# Mutants of a minibinder against an acyl-CoA thioesterase

The target was an acyl-CoA thioesterase from Alphaproteobacteria.

Target sequence: MKKTAHDPASLVRPEYYRIWARDHVRFADMDMFGHCNNKAFATFFEEGRIAFAEACGMALDPGEMGRAMIRNSISYRAEMFLGDEVRIGVALLEMGRGFITLGSALFCGDVCTATEEAVLAFFDRSTKRMCPLPASLRAKLESML

Starting binder: MLVEIVVRKVGEDEYEVSLYINGEFIASMELTKKELLDEKDFIGVYIDENDDDPNHVYVHYVN

Structure prediction before any mutation:
């Protein structure tokens, strides 16, 4: 169960994902060599995390429950170009006490252009406790594994 | 953004895991050794099962 989502080969397949965001490569995303800047790839992955939060019912306003990405790893697989439509797939790979690992991939057409594994930590801002996810959120996340 | 995770032994089978972002204390939790080993992949650090050093510090950078 817990290791099926960590296979990097699984991350490049669009059928692996159920949560999606869409975006496109803008002029501001381009480097001087005519390719999408690596920095912009991170921005696309962030859009995916926003879509994931919405799918889970997590408030976009941090409120009392804080969250932070504590690490990530991006694998760059293909270039993207001005005006490309980008689909961002996001999947829950693993869930711990107060951490989750998300896997994500960017697609232009049928091509996976990058993948990301990111770890998020959760905490209660008022108590400054790293916390177990609330029971309703945990149940929702478990249904996604 | 500088993310620091500090693991400190605070009792016989009790470890405090603290999260700092850009030097600011954000939050902590307390784990048994077994629980700490279960979380090590999320934390992203090597944990020597025979190491009793109470002041281990593990640091990550997030761009």
């Amino acid at each position: 169960m817990k290791k099926t989502a960590h296979d990097p080969a699984s991350l490049v397949r669009p059928e692996y994902y159920r949560i999606w965001a869409r975006d496109h490569v803008r002029f501001a995303d381009m480097d001087m060599f005519g390719h999408c800047n690596n920095k912009a790839f991170a921005t696309f992955f962030e859009e995916g995390r926003i879509a994931f939060a919405e799918a889970c019912g997590m408030a976009l306003d941090p409120g009392e429950m804080g969250r932070a990405m504590i690490r990530n790893s991006i694998s760059y697989r293909a270039e993207m170009f001005l005006g490309d439509e980008v689909r961002i797939g996001v999947a829950l790979l693993e869930m711990g006490r107060g951490f989750i690992t998300l896997g994500s991939a960017l697609f232009c057409g049928d091509v996976c252009t990058a993948t990301e594994e990111a770890v998020l930590a959760f905490f209660d801002r008022s108590t400054k406790r790293m916390c177990p996810l609330p029971a309703s959120l945990r149940a929702k996340l478990e249904s996604m594994l | 953004m500088l993310v620091e995770i500090v693991v400190r032994k605070v009792g016989e089978d009790e470890y405090e895991v603290s999260l700092y972002i850009n030097g600011e204390f954000i939050a902590s939790m307390e784990l048994t050794k077994k629980e700490l080993l279960d979380e090590k992949d999320f934390i992203g650090v090597y944990i020597d099962e025979n190491d009793d050093d109470p002041n281990h510090v593990y640091v990550h950078y997030v761009n």

Every structure and binding effect described here was predicted by computation, not measured.

## The binder's helix and third strand

The first mutant, K40L+F42V, altered the binder's helix. Lys40 had no stable target contact, while Phe42 lay against target residues Glu94 to Gly96, Phe99, Ile100 and Val119, and hydrogen-bonded through its backbone to Arg71. The mutant was predicted to grip the target more firmly than the starting design and became the current lead. Val42 packed against Glu94, Phe99 and Ile100, with a backbone bond to Thr101 instead, and the binder's Glu39 gained hydrogen bonds to the target backbone at Gly98 and Phe99. The smaller side chain may have let the helix settle closer, although Leu40, still without a steady contact, could also have contributed.

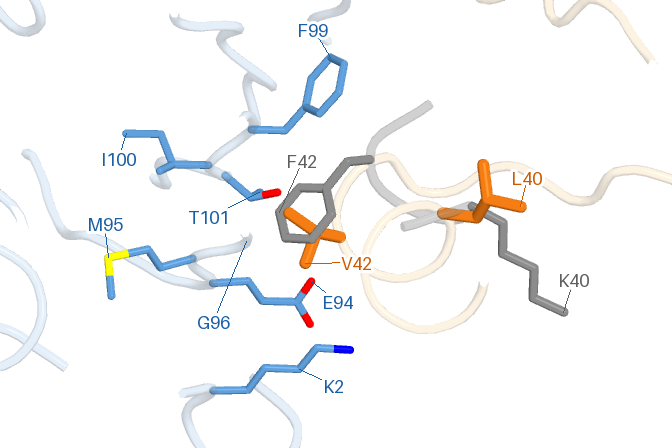
F42V and K40L near target Glu94, Phe99, Ile100 and Thr101, with old side chains in gray, new ones in orange and target residues in blue. Here and below, any dashes link polar atoms that lie close in one sampled model; the text follows the consensus of the predictions, so the two can differ.

A27H replaced a third-strand alanine that nestled against target Phe123, Lys128, Arg129 and Met130. The predicted interaction lost much of its strength against the current lead. No reliable bound arrangement emerged, suggesting that a site suited to a methyl group had no room for an imidazole ring.

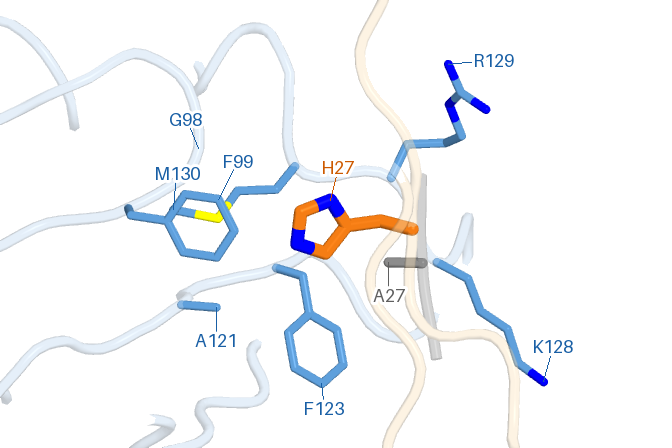
A27H beside target Phe123, Lys128, Arg129 and Met130.

V17I+M29F changed Val17, which had no lasting target contact, and Met29, which rested on target Arg97, Gly98, Phe99 and Met130. The prediction placed this mutant far below the current lead. Phe29 kept only Arg97 and Met130, Ile17 grazed Phe99, and the binder's Ser28 lost a hydrogen bond to Arg129. A rigid ring probably followed this surface less well than flexible methionine, though the two mutations were not separated.

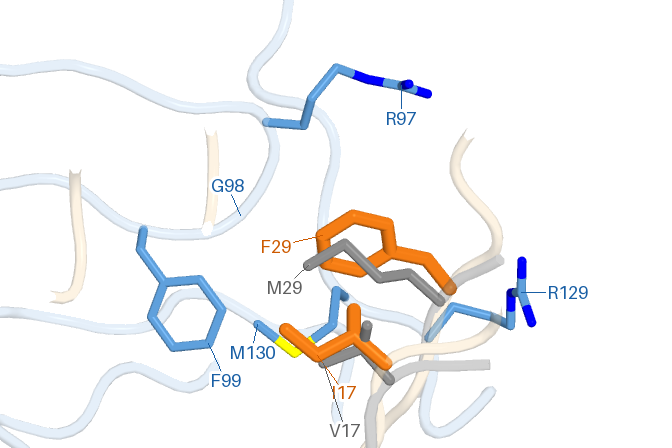
M29F and V17I with target Arg97, Gly98, Phe99 and Met130.

E30Y+V42A altered Glu30, which formed a salt bridge with target Arg129, and Val42, which sat against Glu94, Phe99 and Ile100. With both introduced, binding was predicted to weaken sharply. Tyr30 only brushed Arg129, and Ala42 made marginal contact with Glu94, Thr101 and Val119. The lost charge pair, the underfilled site at position 42, or both could have been responsible.

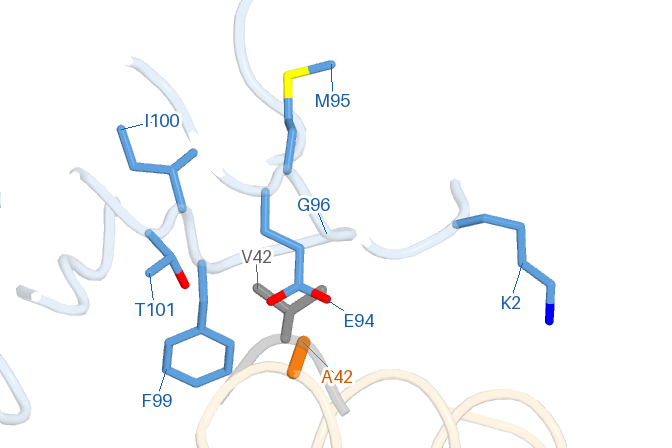
V42A near target Glu94, Phe99, Ile100 and Thr101.

F25E+L31M changed two third-strand residues, Phe25 against target Lys128 and Leu31 against target Arg97. Carrying these mutations, the binder was severely impaired in predicted binding relative to the current lead. Both new side chains scarcely reached those partners, and the binder's Met29 lost contact with Phe99. Glu25 formed no salt bridge, so Lys128 may have served better as a packing surface, through its hydrocarbon stem, than as a charge partner.

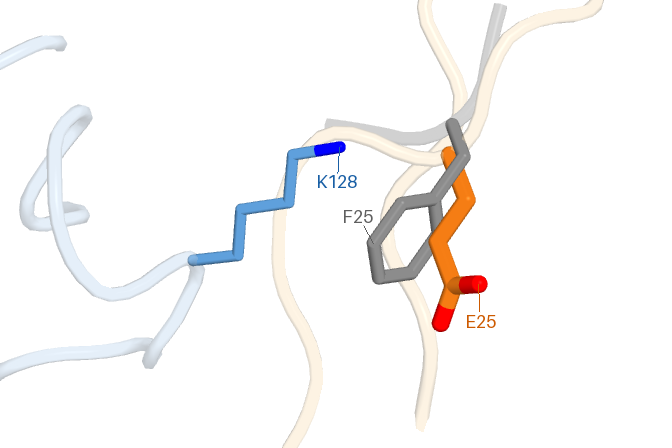
F25E beside target Lys128.

A27D+H60Y combined a change at Ala27, in its site by target Phe123 and Met130, with one at fourth-strand His60, which leaned on target Arg71. Predicted affinity fell steeply, and the binder could not be placed with confidence. Burying a carboxylate in the snug alanine site was a likely cause, in line with A27H, but the effect of Tyr60 remained unknown.

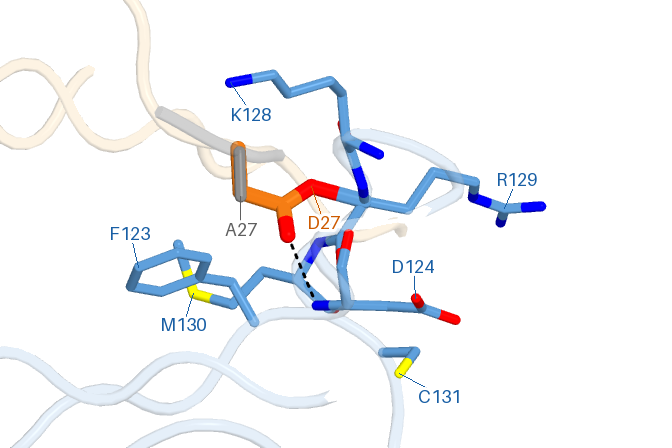
A27D among target Phe123, Lys128, Arg129 and Met130.

L19V+M29Q changed second-strand Leu19, which touched target Met130, and Met29, which spanned Arg97 to Phe99 and Met130. The resulting binder was predicted to hold the target less firmly than the current lead. Val19 touched both Phe99 and Met130, but Gln29 retained only Met130. The binder also lost Ile5's packing and Glu39's hydrogen bond with Phe99. A polar amide was probably a poor substitute on this largely nonpolar patch, and like Phe29 it failed to reach Phe99.

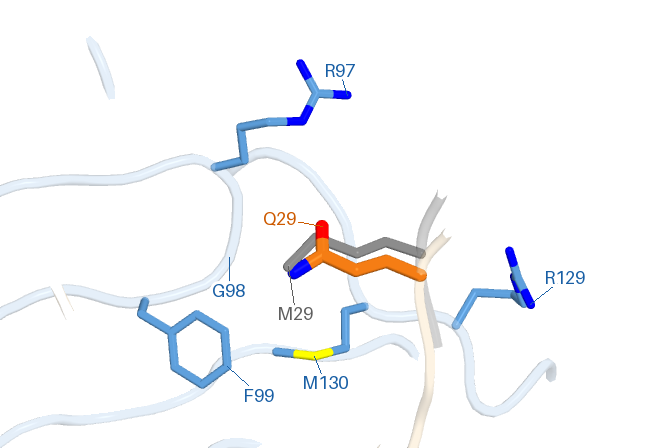
M29Q with target Arg97, Gly98, Phe99 and Met130.

## Around the target's Arg97 loop

D38E+Y58F changed Asp38 in the helix and Tyr58 in the fourth strand, neither of which contacted the target consistently. The modelled interaction gained strength, and this mutant became the current lead. Glu38 formed a salt bridge with target Arg97, presumably because its extra methylene brought the carboxylate within reach. Phe58 made no steady contact, but the binder's Ile5 and Leu19 now packed against target Ile70, so the gain could not be assigned to the salt bridge alone.

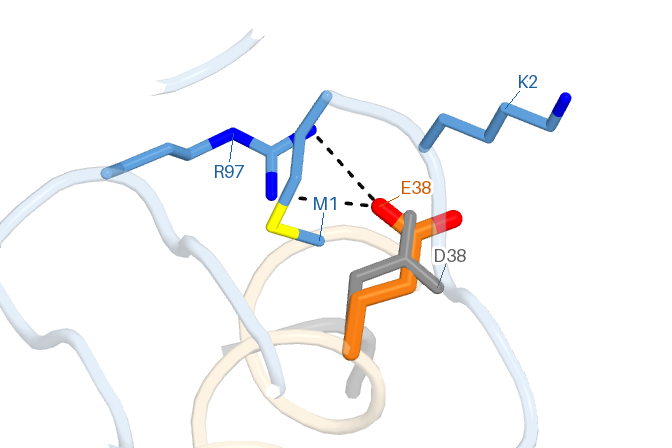
D38E near target Arg97, Met1 and Lys2.

A27S+L31A changed Ala27, still against target Phe123 and Lys128 to Met130, and Leu31, which by now only skimmed Arg97. This mutant ranked far below the current lead in predicted binding. Ser27 kept all four neighbors and Ala31 still skimmed Arg97, so their own contacts did not explain the drop. Elsewhere, the binder's Ile5, Met29 and Glu35 lost packing against Ile70, Gly98 and Arg97, respectively. A hydroxyl may have been costly to bury at position 27, or shortening Leu31 may have loosened the binder's fold.

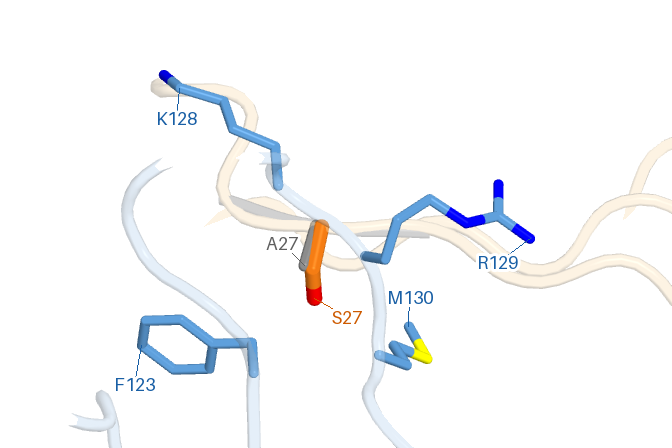
A27S beside target Phe123, Lys128, Arg129 and Met130.

E39Q+V42T altered Glu39, which hydrogen-bonded to the target backbone at Arg97, Gly98 and Phe99, and Val42, which packed on Glu94, Gly96, Phe99 and Ile100. Binding was predicted to weaken greatly. Gln39 kept only the Arg97 bond of the three. Thr42 hydrogen-bonded to Glu94 and, through its backbone, to Arg71, but lost valine's packing. Both mutations preserved shape, which pointed to chemistry: a carboxylate can accept several bonds from backbone NH groups more readily than a neutral amide can, and threonine offers less nonpolar surface than valine.

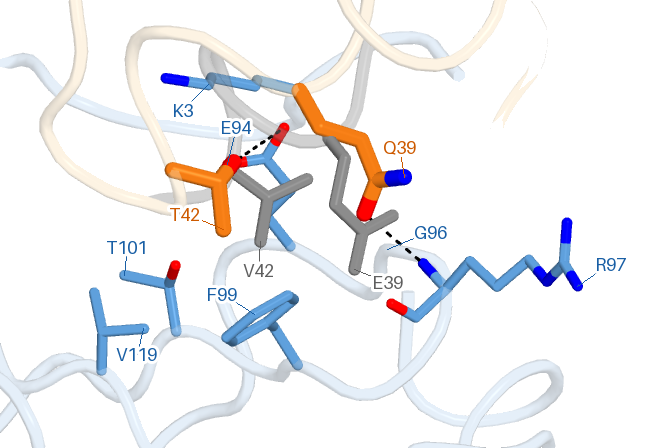
V42T and E39Q with target Glu94, Gly96, Arg97 and Phe99.

I21V+V42W shortened Ile21, which lightly touched target Ala68, and enlarged Val42 in its site by target Phe99 and Ile100. With this pair, the binder was heavily impaired in computed binding relative to the current lead. Val21 had no stable contact, and Trp42 touched only Glu94 and Gly96, without the backbone bond to Thr101. The indole was probably too bulky to sit where valine had, though Val21 may have added to the loss.

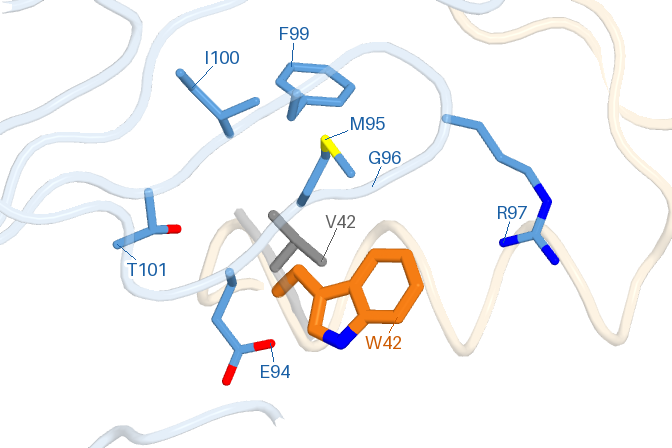
V42W near target Glu94, Gly96, Phe99 and Ile100.

V42F+I43L restored the original phenylalanine in place of that same Val42 and changed Ile43, which packed against target Phe99 and made a backbone bond to Arg71. Predicted affinity dropped markedly. Leu43 kept both contacts, whereas Phe42 lost Ile100 and traded the Thr101 backbone bond for one to Arg71. The binder's Glu39 gained a salt bridge with Arg97 but lost its hydrogen bond to Phe99. This partly reversed the changes seen with K40L+F42V, supporting the inference that valine seated the helix better.

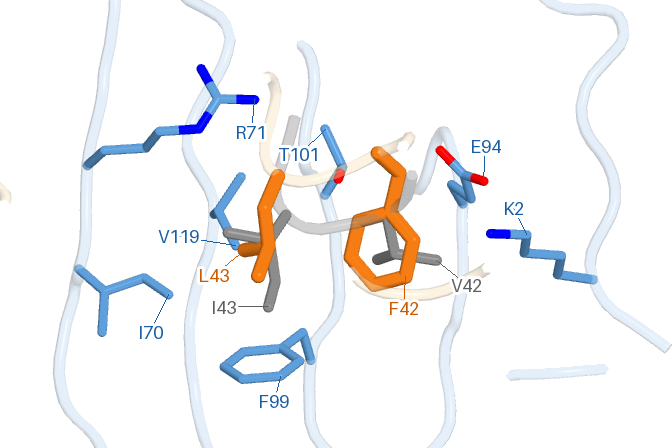
V42F and I43L with target Arg71, Glu94, Phe99 and Thr101.

## The strand pairing at target Lys128 to Met130

S28Y replaced the binder's Ser28, whose backbone hydrogen-bonded to that of target Lys128 and Met130. It yielded a binder predicted to grip about as firmly as the current lead and was not carried forward. Tyr28 preserved both backbone bonds, and it packed against and hydrogen-bonded to Arg129 without evident benefit.

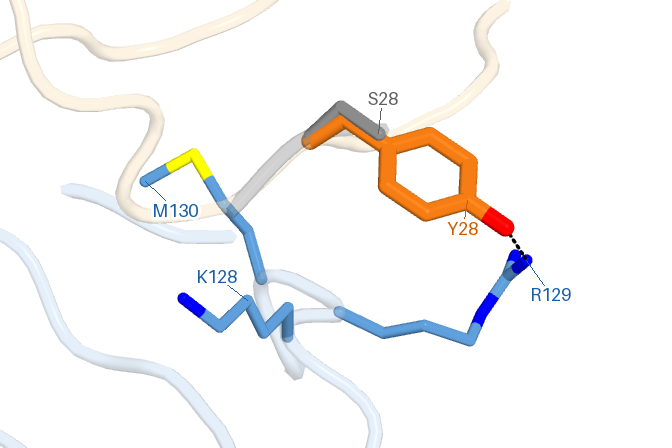
S28Y alongside target Lys128, Arg129 and Met130.

S28V put a small, branched nonpolar residue at the same backbone-paired position. The predicted interaction roughly kept the strength of the current lead, which stayed unchanged. Val28 retained the pairing and touched target Arg129. Since three quite different side chains performed alike, position 28 appeared to contribute mainly through its backbone.

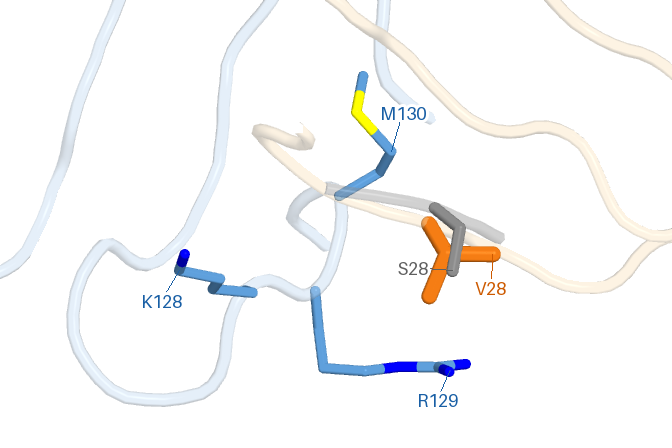
S28V alongside target Lys128, Arg129 and Met130.

## The binder's first and fourth strands and the flanks of the interface

H60F replaced His60, which rested against target Arg71. The calculation placed this mutant above the current lead, and it took over that role. Phe60 also packed on Arg71, and the binder's Gly44 gained a backbone hydrogen bond to that residue, while Met29 lost contact with Gly98. A nonpolar aromatic ring, which can lie against both the stem and the charged head of arginine, probably made a better partner than histidine.

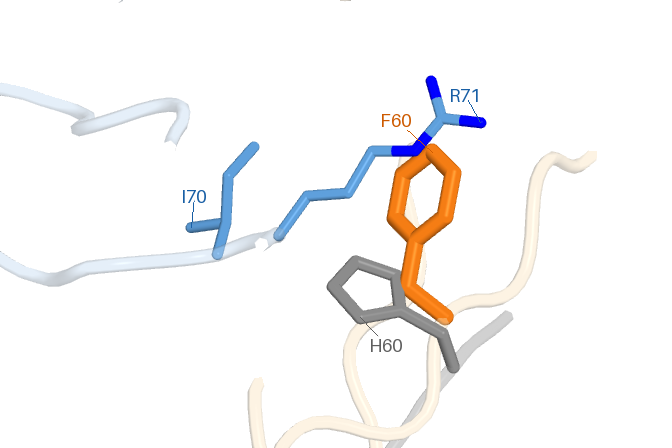
H60F beside target Ile70 and Arg71.

L37A trimmed a helix leucine that had no persistent target contact. Binding was predicted to stay about the same, and the mutation was not retained. Ala37 likewise made no steady contact, and the binder's Val42 lost only its touch on Gly96, consistent with a position that mattered little to the interface.

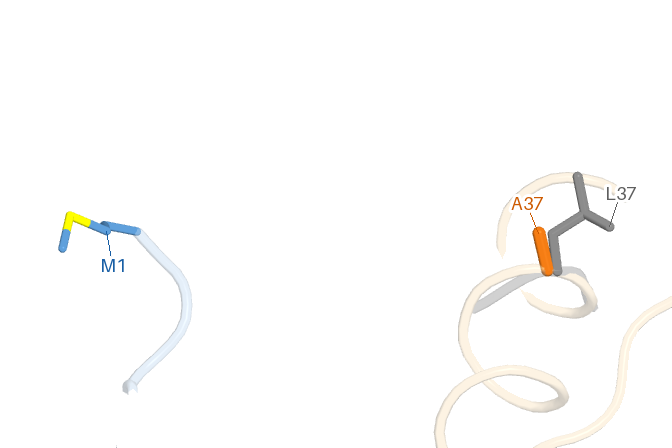
L37A near target Met1.

V3L+F25Y enlarged first-strand Val3, which packed against target Ile70, and added a hydroxyl to Phe25, which lay on target Lys128. Carrying both, the binder was impaired in predicted binding relative to the current lead. Each new residue kept its partner. The binder's Leu19 lost Ile70 and Val42 lost Gly96, but Met29, Leu31 and Phe60 each gained a contact, leaving no clear explanation for the decline.

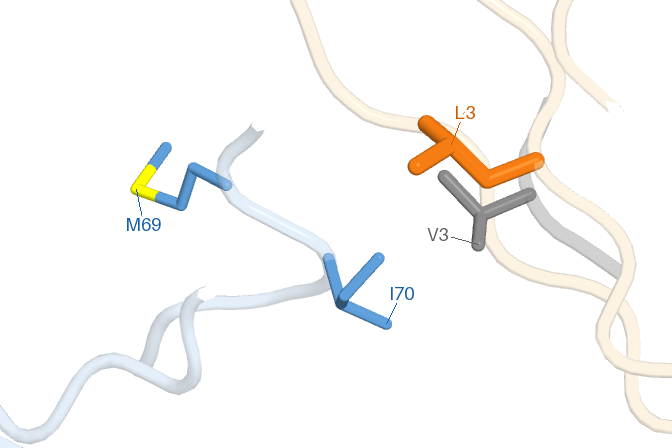
V3L beside target Met69 and Ile70.

## What the target wants from a binder

The best design carried D38E, K40L, F42V, Y58F and H60F. Its interface was modelled with confidence, and its predicted binding was far better than that of the starting design.

Final binder: MLVEIVVRKVGEDEYEVSLYINGEFIASMELTKKELLEELDVIGVYIDENDDDPNHVFVFYVN

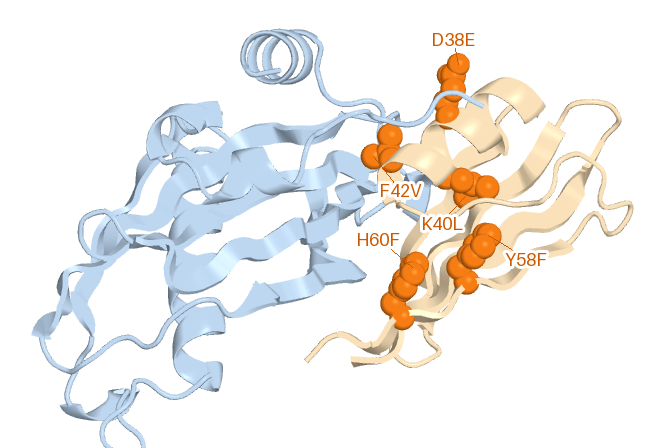
The whole final complex, with the target in pale blue, the binder in pale orange and side chains that differ from the start as orange spheres.

Along the target's Lys128 to Met130 strand, the predictions favored backbone pairing through binder position 28, where serine, tyrosine and valine all served, next to a tiny nonpolar alanine at 27. The best design also kept Phe25 against Lys128, a flexible Met29 on Phe99 and Met130, and Glu30 paired with Arg129.

At the target's Arg97 loop, they favored acidic side chains: glutamates at binder positions 35 and 38 for salt bridges, and one at 39 that also bound the loop's backbone. Valine suited position 42, against target Phe99 and Ile100. Phenylalanine suited position 60, against Arg71, while the binder's Val3, Ile5, Leu19 and Val62 covered Ile70.

The predictions argued against larger or polar residues at 27, a ring or amide at 29, loss of the charge at 30 or 39, an acid at 25, and smaller, polar or aromatic residues at 42. Apart from A27H, these warnings came from paired mutations and so remained inferences about the individual positions.